Tuning a nanobody against a Paenibacillus nucleoside deaminase

The target is a nucleoside deaminase from Paenibacillus, or possibly one domain of it: MKKYDEDFMRLAVASARDGIERLEFPFGCCIAQDRNRYVFAGNHSLKSGDPTSHAEINTIREWSQRYGAASLKETVIYTTSEPCLMCLGAINWAQIPRVVFGTSLNRCIHHGFSEANIDSAVLTASFPHPVSMEGGILEQECEQLFTLWNKKRRFVDLFSRPYTGERRHERRK

The starting binder is a nanobody (VHH): QVQLQESGGGLVQAGGSLRLSCAVSGITSSILVIYWYRQAPGKQRELVAIILDTDFTGYADSAKGRFTISRDNTKNTVYLQMDNLKPEDTAVYYCNAVTEDDDYWGQGTQVTVSS

Here is the predicted structure of the unmutated complex.
Amino acid sequence: MKKYDEDFMRLAVASARDGIERLEFPFGCCIAQDRNRYVFAGNHSLKSGDPTSHAEINTIREWSQRYGAASLKETVIYTTSEPCLMCLGAINWAQIPRVVFGTSLNRCIHHGFSEANIDSAVLTASFPHPVSMEGGILEQECEQLFTLWNKKRRFVDLFSRPYTGERRHERRK
Amino acid sequence: QVQLQESGGGLVQAGGSLRLSCAVSGITSSILVIYWYRQAPGKQRELVAIILDTDFTGYADSAKGRFTISRDNTKNTVYLQMDNLKPEDTAVYYCNAVTEDDDYWGQGTQVTVSS
């Protein structure tokens, strides 16, 4: 399993790139058991209007539909950005034992996303199921997703957003 | 610089097969990943299949079990074998190559599946 961590993370990156093309937030996720059993999905929250439709949530749902939820305890979740509070909770409800991520939550905040900056170790210490967290996997590729997303948003902002105040401080750094 | 040319599209009856090709030329930096996307009329472009520089492959749900992505490094060409085609597979199919510096798109090839 660990020898394919970078390959599975690249599927998560591909999901994020697809989402950027669809004008969604630049987040992607892959859940895998082995080379033949995996699913991947991106964020769908902007277009659906469902604020909980994060890449991790969508991918857990996709796995559950395809393979059944009971097998999630035998999987690894690969996500381009460190999971937020909501997604860490969902991961533990799913009993996924291992989380691999690219960029830290601080990098997400640096690029203008409003996230609770809470230490994952503090949160997971209270969880009923053990989970390991490993960051920095393909970190530069995952970081570039924010750059691509900013380029796409700058084009959209020029043509389609008459009141841009709701995201006024999130674009530049 | 990097140029992509899709070919192999056409008209096929439901249940039939097509093999799309994406010829890559002008390579001056490492290609990290090649995607196949498709766009049906009036719909957004959607991901179909992925091949990494390690030959690891991934598929969207709509493609799993019916489509196979592969690569011939001696010809710098990536293929999408499409089997058991359905009318909902009708779309323009694009390849997209990502390098360290930028990404590149082909012009697309039309696939039309009649019922």

Residues are numbered sequentially along each chain, not by an antibody scheme. The structures and the effects on binding described here all come from computer prediction, so they are plausible estimates and not measurements.

The site centres on a target helix carrying D7, F8, R10, L11, A14, R17 and D18, together with R35 in a loop and Y38 and F40 in a strand. The binder's CDR2 meets the early part of this helix and the strand. Further along, binder Y35 (CDR1), N96 and D103 (both CDR3) gather around target R17, while framework residue L47 lies against target D18. Each trial makes one or two substitutions in the parent, meaning the best design so far, and is compared with it.

1. What happens when F56Y adds a hydroxyl to an aromatic ring in the binder's CDR2? The substitution is predicted to impair binding severely. In the parent, F56 nestles among target D7, F8, L11 and R35, whereas the tyrosine variant cannot be placed on the target with confidence. One inference is that the hydroxyl lands where there is no room or no hydrogen-bonding partner for it. The parent stays.

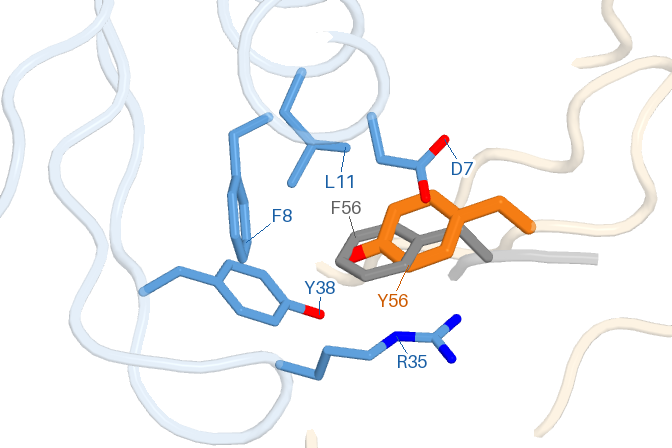
Close-up of F56Y with target D7, F8, L11, R35 and Y38, showing the old side chain in gray, the new one in orange and the target's residues in blue. In every panel, a dashed line is a polar contact in that particular model; the text goes by what most predictions agree on, which may be fewer bonds.

2. How does the binder respond to D53R in CDR2 together with E100D in CDR3? Predicted binding is essentially unchanged. Neither position makes a consistent contact with the target, before or after. That probably explains why a charge reversal and a shortened acidic side chain pass almost unnoticed. Neither substitution is carried forward.

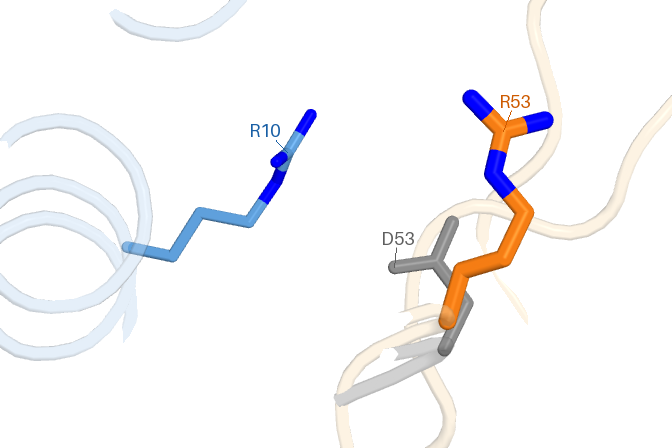
Close-up of D53R with target R10.

3. What does F56K do, replacing the CDR2 ring with a long, positively charged chain? It is expected to hurt badly. Where phenylalanine rests against target D7, F8, L11 and R35, lysine leaves no reliable model of the complex. D7 might look like a salt-bridge partner, but the same patch includes two hydrophobic residues and a positive arginine, which would plausibly make a poor home for a lysine's charge. F56 remains.

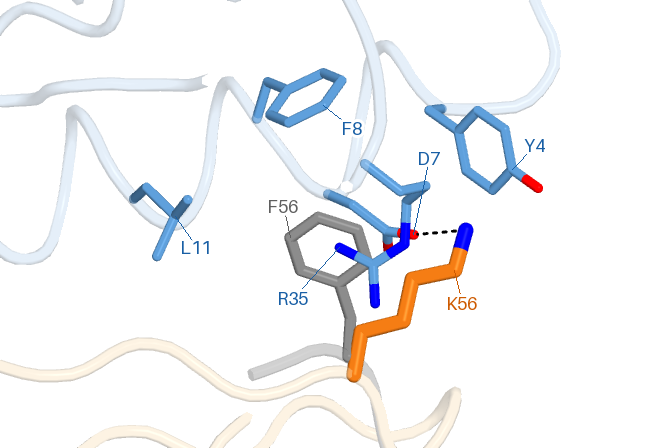
Close-up of F56K with target Y4, D7, F8, L11 and R35.

4. Suppose G58F puts a large side chain where CDR2 has none: what follows? Predicted binding is weaker. The glycine only grazes target L11, Y38 and F40, and phenylalanine packs against all three, while binder L32 gains a contact with target E141. However, the backbone hydrogen bond from binder T57 to target Y38 disappears. The ring may be nudging CDR2 away from the strand, so that added packing comes at the cost of a well-aligned backbone. The parent is kept.

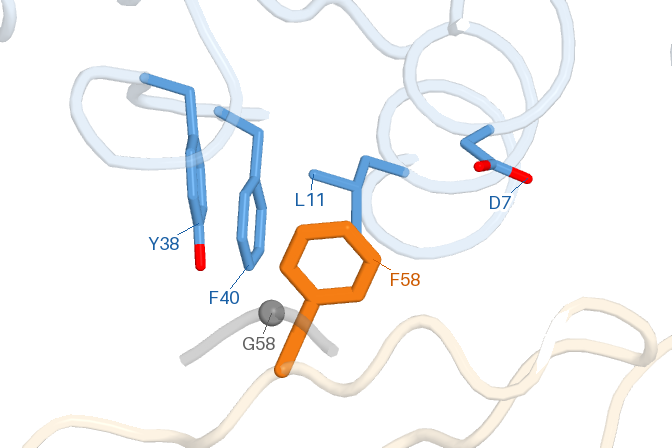
Close-up of G58F with target D7, L11, Y38 and F40.

5. What is the effect of L52D, which puts an acid of similar size in place of a CDR2 leucine? It is predicted to weaken binding drastically. L52 lies against target D7 and R10, and with aspartate there the binder has no dependable placement. Although both target residues are charged, their side chains also offer carbon atoms for a leucine to cover. Aspartate probably gives up that packing and brings a negative charge close to D7, whatever attraction R10 offers. L52 stays.

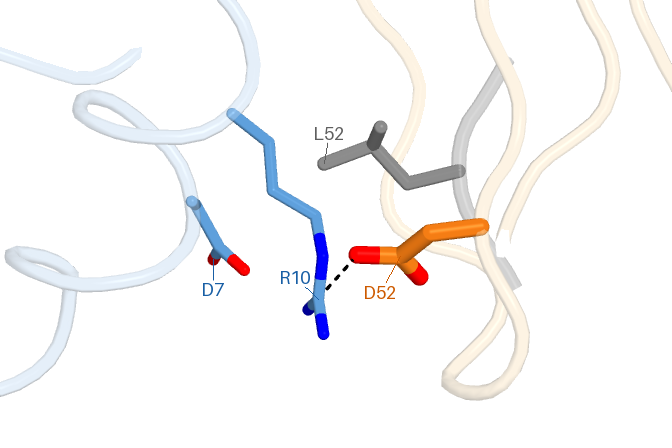
Close-up of L52D with target D7 and R10.

6. How does the design fare with I50P, a proline at the start of CDR2? Binding is predicted to stay about the same. Isoleucine packs against target A14 and F40, whereas proline only brushes L11 and A14. Meanwhile binder F56 picks up a contact with target Y4. That gain may offset the loss, or the isoleucine's packing may contribute little; the contacts cannot settle which. The parent keeps I50.

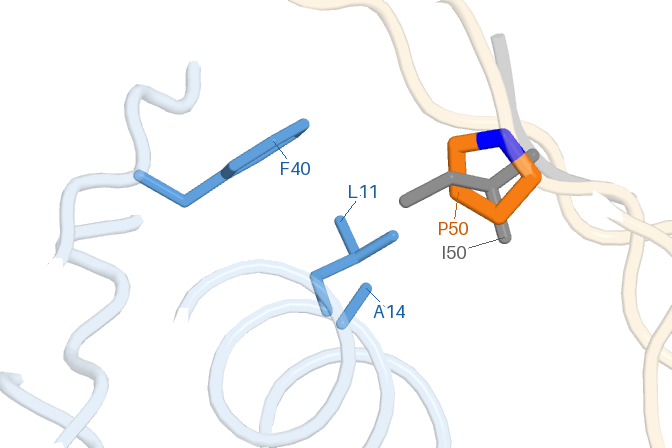
Close-up of I50P with target L11, A14 and F40.

7. What about two aliphatic substitutions in CDR2 at once, I50L and G58I? Together they are predicted to diminish binding sharply. In the parent, I50 sits on target A14 and F40, and G58 lightly touches L11, Y38 and F40, but the variant has no trustworthy bound arrangement. Both positions face F40, so a reshaped side chain at one and new bulk at the other could crowd the same space. Neither is tested alone, so the blame cannot be divided, and both are dropped.

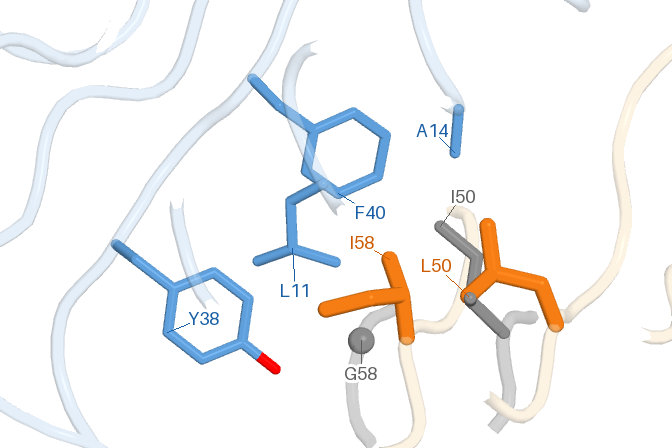
Close-up of G58I and I50L with target L11, A14, Y38 and F40.

8. What comes of L52H, which brings a polar ring into CDR2? Predicted binding is far weaker. Leucine's packing on target D7 and R10 gives way to a complex that cannot be modelled confidently. Histidine could in principle hydrogen-bond to D7, but it is flat and needs its nitrogens precisely paired. Taken with L52D, this suggests that the spot suits a nonpolar side chain better than a polar one. The parent is unchanged.

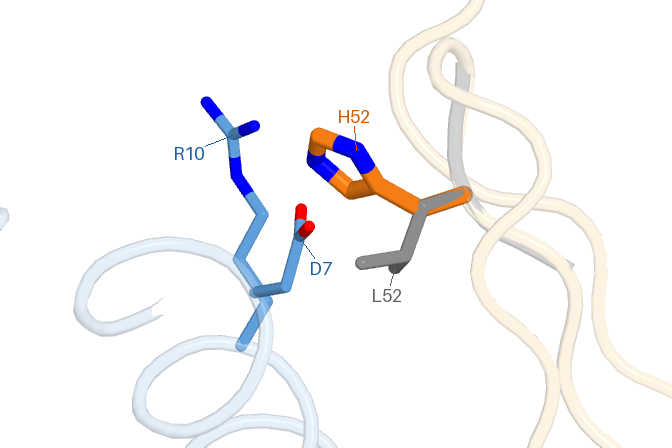
Close-up of L52H, with the variant laid onto the parent's pose, beside target D7 and R10.

9. Does anything change when T57I swaps a CDR2 hydroxyl for a larger nonpolar group? The substitution is expected neither to help nor to hurt appreciably. Threonine and isoleucine both make the backbone hydrogen bond to target Y38. Since that bond uses main-chain atoms, it can survive a change of side chain, and the similar branching of these two residues may help preserve the local shape. T57 is retained.

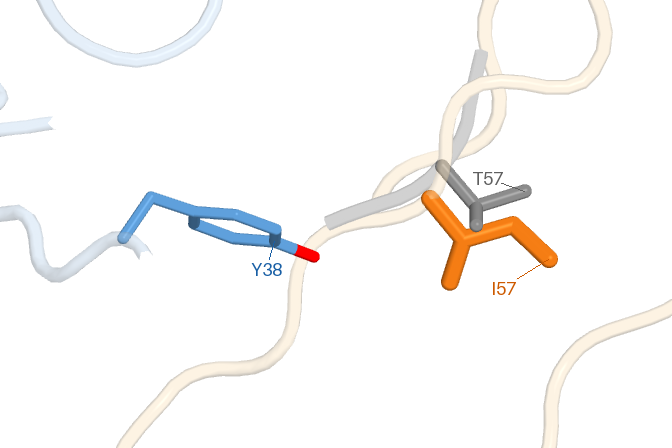
Close-up of T57I with target Y38.

10. What results from pairing Y35F in CDR1 with L52Q in CDR2? The pair is predicted to impair binding. Y35 packs on target A14 and R17 and hydrogen-bonds to R17, while F35 keeps only the A14 contact. Q52 preserves leucine's packing on target D7 and R10 and adds a hydrogen bond to the backbone of D7. Elsewhere, binder F56 reaches target Y4 and binder K64 reaches target Y38, but the backbone bond from T57 to Y38 is lost. The lost interactions seem to outweigh the new ones, though either substitution could be responsible. Neither is kept.

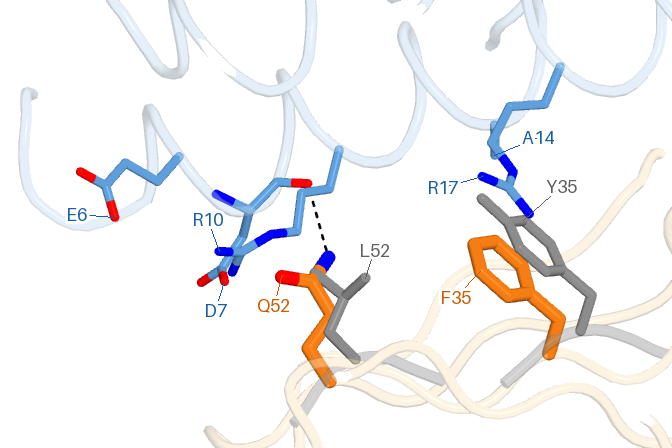
Close-up of L52Q and Y35F with target E6, D7, R10, A14 and R17.

11. What results from pairing L32K in CDR1 with T54S in CDR2? The pair is predicted to improve binding. L32 has only a glancing contact with target E141, and K32 has an equally light one with target R10. Serine at 54 hydrogen-bonds to target D7, just as threonine does. These small shifts do not really explain the gain, and neither substitution can be credited alone. Both are carried forward in the new parent.

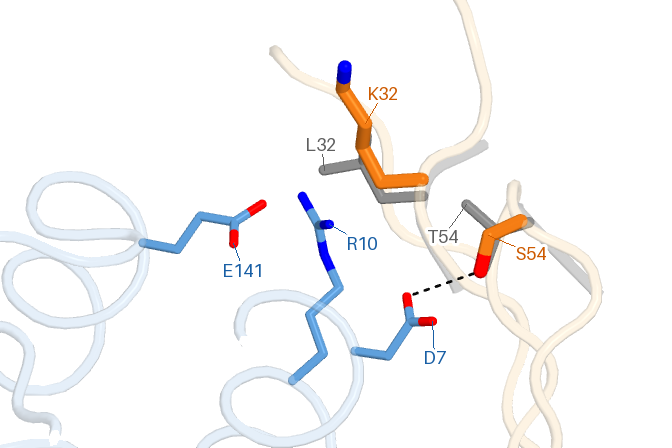
Close-up of T54S and L32K with target D7, R10 and E141.

12. How does F56S, a small polar residue in CDR2, fare in this parent? It is predicted to weaken binding. Here F56 packs against target D7, F8 and R35, and serine trades all of that for a hydrogen bond to D7. The bond apparently cannot repay the lost nonpolar cover. Serine may be small enough to avoid the more severe disruption predicted for tyrosine and lysine, although those were tried in the earlier parent. The substitution is discarded.

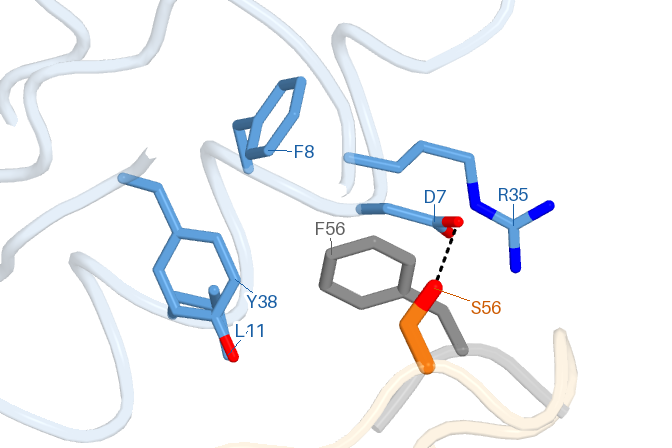
Close-up of F56S with target D7, F8, L11, R35 and Y38.

13. What does reversing a CDR3 charge with D103K do? It is expected to hurt binding. D103 forms a salt bridge with target R17, and lysine instead sets a positive charge beside that arginine. Turning attraction into repulsion is the likely cause. The contrast with D53R is instructive, since that reversal falls at a position with no steady partner. D103 stays.

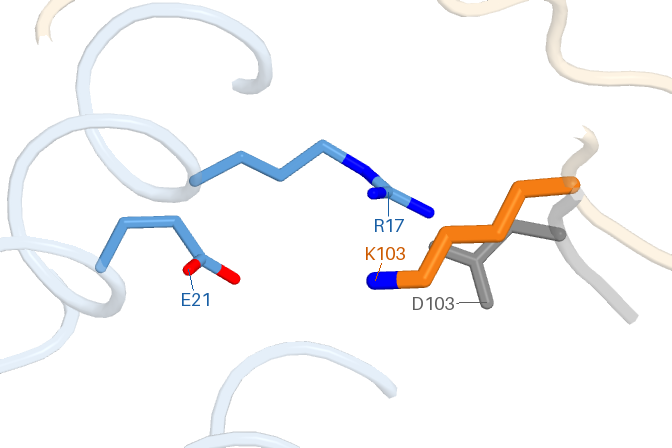
Close-up of D103K with target R17 and E21.

14. What happens when CDR2 receives both L52P and G58S? Predicted binding is weaker than the parent's. Proline keeps leucine's contact with target R10 but loses D7. Serine packs on target L11, where glycine merely skims Y38, and binder E100 gains a contact with target Q140. Against this, binder L47 stops packing on target D18, and the backbone bond from T57 to Y38 breaks again. Changes this widespread suggest that the binder sits differently, though the two substitutions cannot be separated. The parent stands.

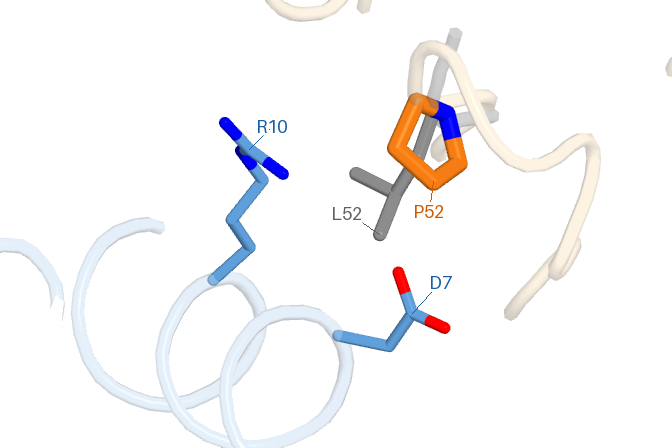
Close-up of L52P with target D7 and R10.

15. What does F56M do, replacing the CDR2 ring with a flexible, sulfur-containing chain? It is predicted to boost binding greatly. Methionine keeps phenylalanine's contacts with target D7, F8 and R35 and also packs against Y38. It is nonpolar, like phenylalanine, but can probably bend to fit the gap between helix and strand better than a rigid ring. It also lacks the hydroxyl or charge of the other replacements tried here. This variant becomes the parent.

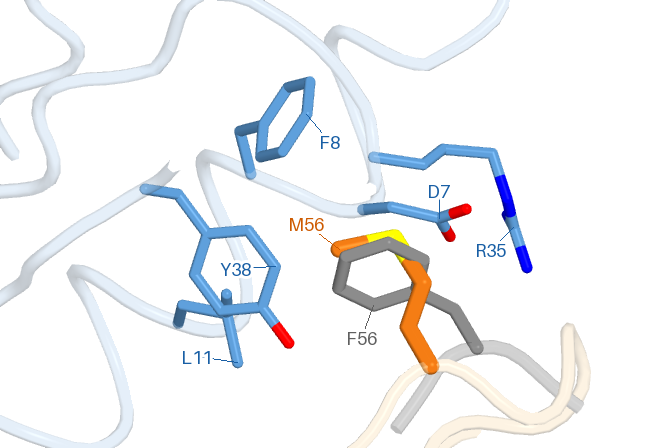
Close-up of F56M with target D7, F8, L11, R35 and Y38.

The best design overall carries L32K, T54S and F56M. Its interface is modelled with confidence, and its predicted binding is far stronger than that of the starting nanobody: QVQLQESGGGLVQAGGSLRLSCAVSGITSSIKVIYWYRQAPGKQRELVAIILDSDMTGYADSAKGRFTISRDNTKNTVYLQMDNLKPEDTAVYYCNAVTEDDDYWGQGTQVTVSS

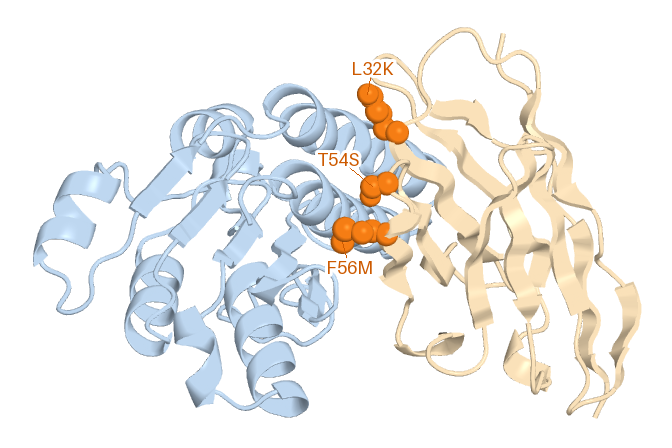
The whole final complex, with the target in pale blue, the binder in pale orange and the side chains that differ from the start as orange spheres.

For this target, the predictions favor an interface anchored by nonpolar side chains in CDR2. Binder position 56 does best with a flexible methionine among target D7, F8, R35 and Y38, and position 52 with leucine across D7 and R10. Around them, the favored design has a small hydroxyl-bearing residue at 54 for target D7, a backbone hydrogen bond from 57 to target Y38, and glycine at 58. Positions 50 and 57 allow some variation, as do 53 and 100.

At target R17, the predictions favor an acid at binder position 103, with Y35 and N96 alongside. The final model also has salt bridges from framework R45 and E46 to target E21 and R22, though no trial tests them. The changes to avoid, by these predictions, are polar or charged side chains at 52 and 56, bulk at 58, a positive charge facing R17, and new contacts that come at the expense of the backbone bond to Y38.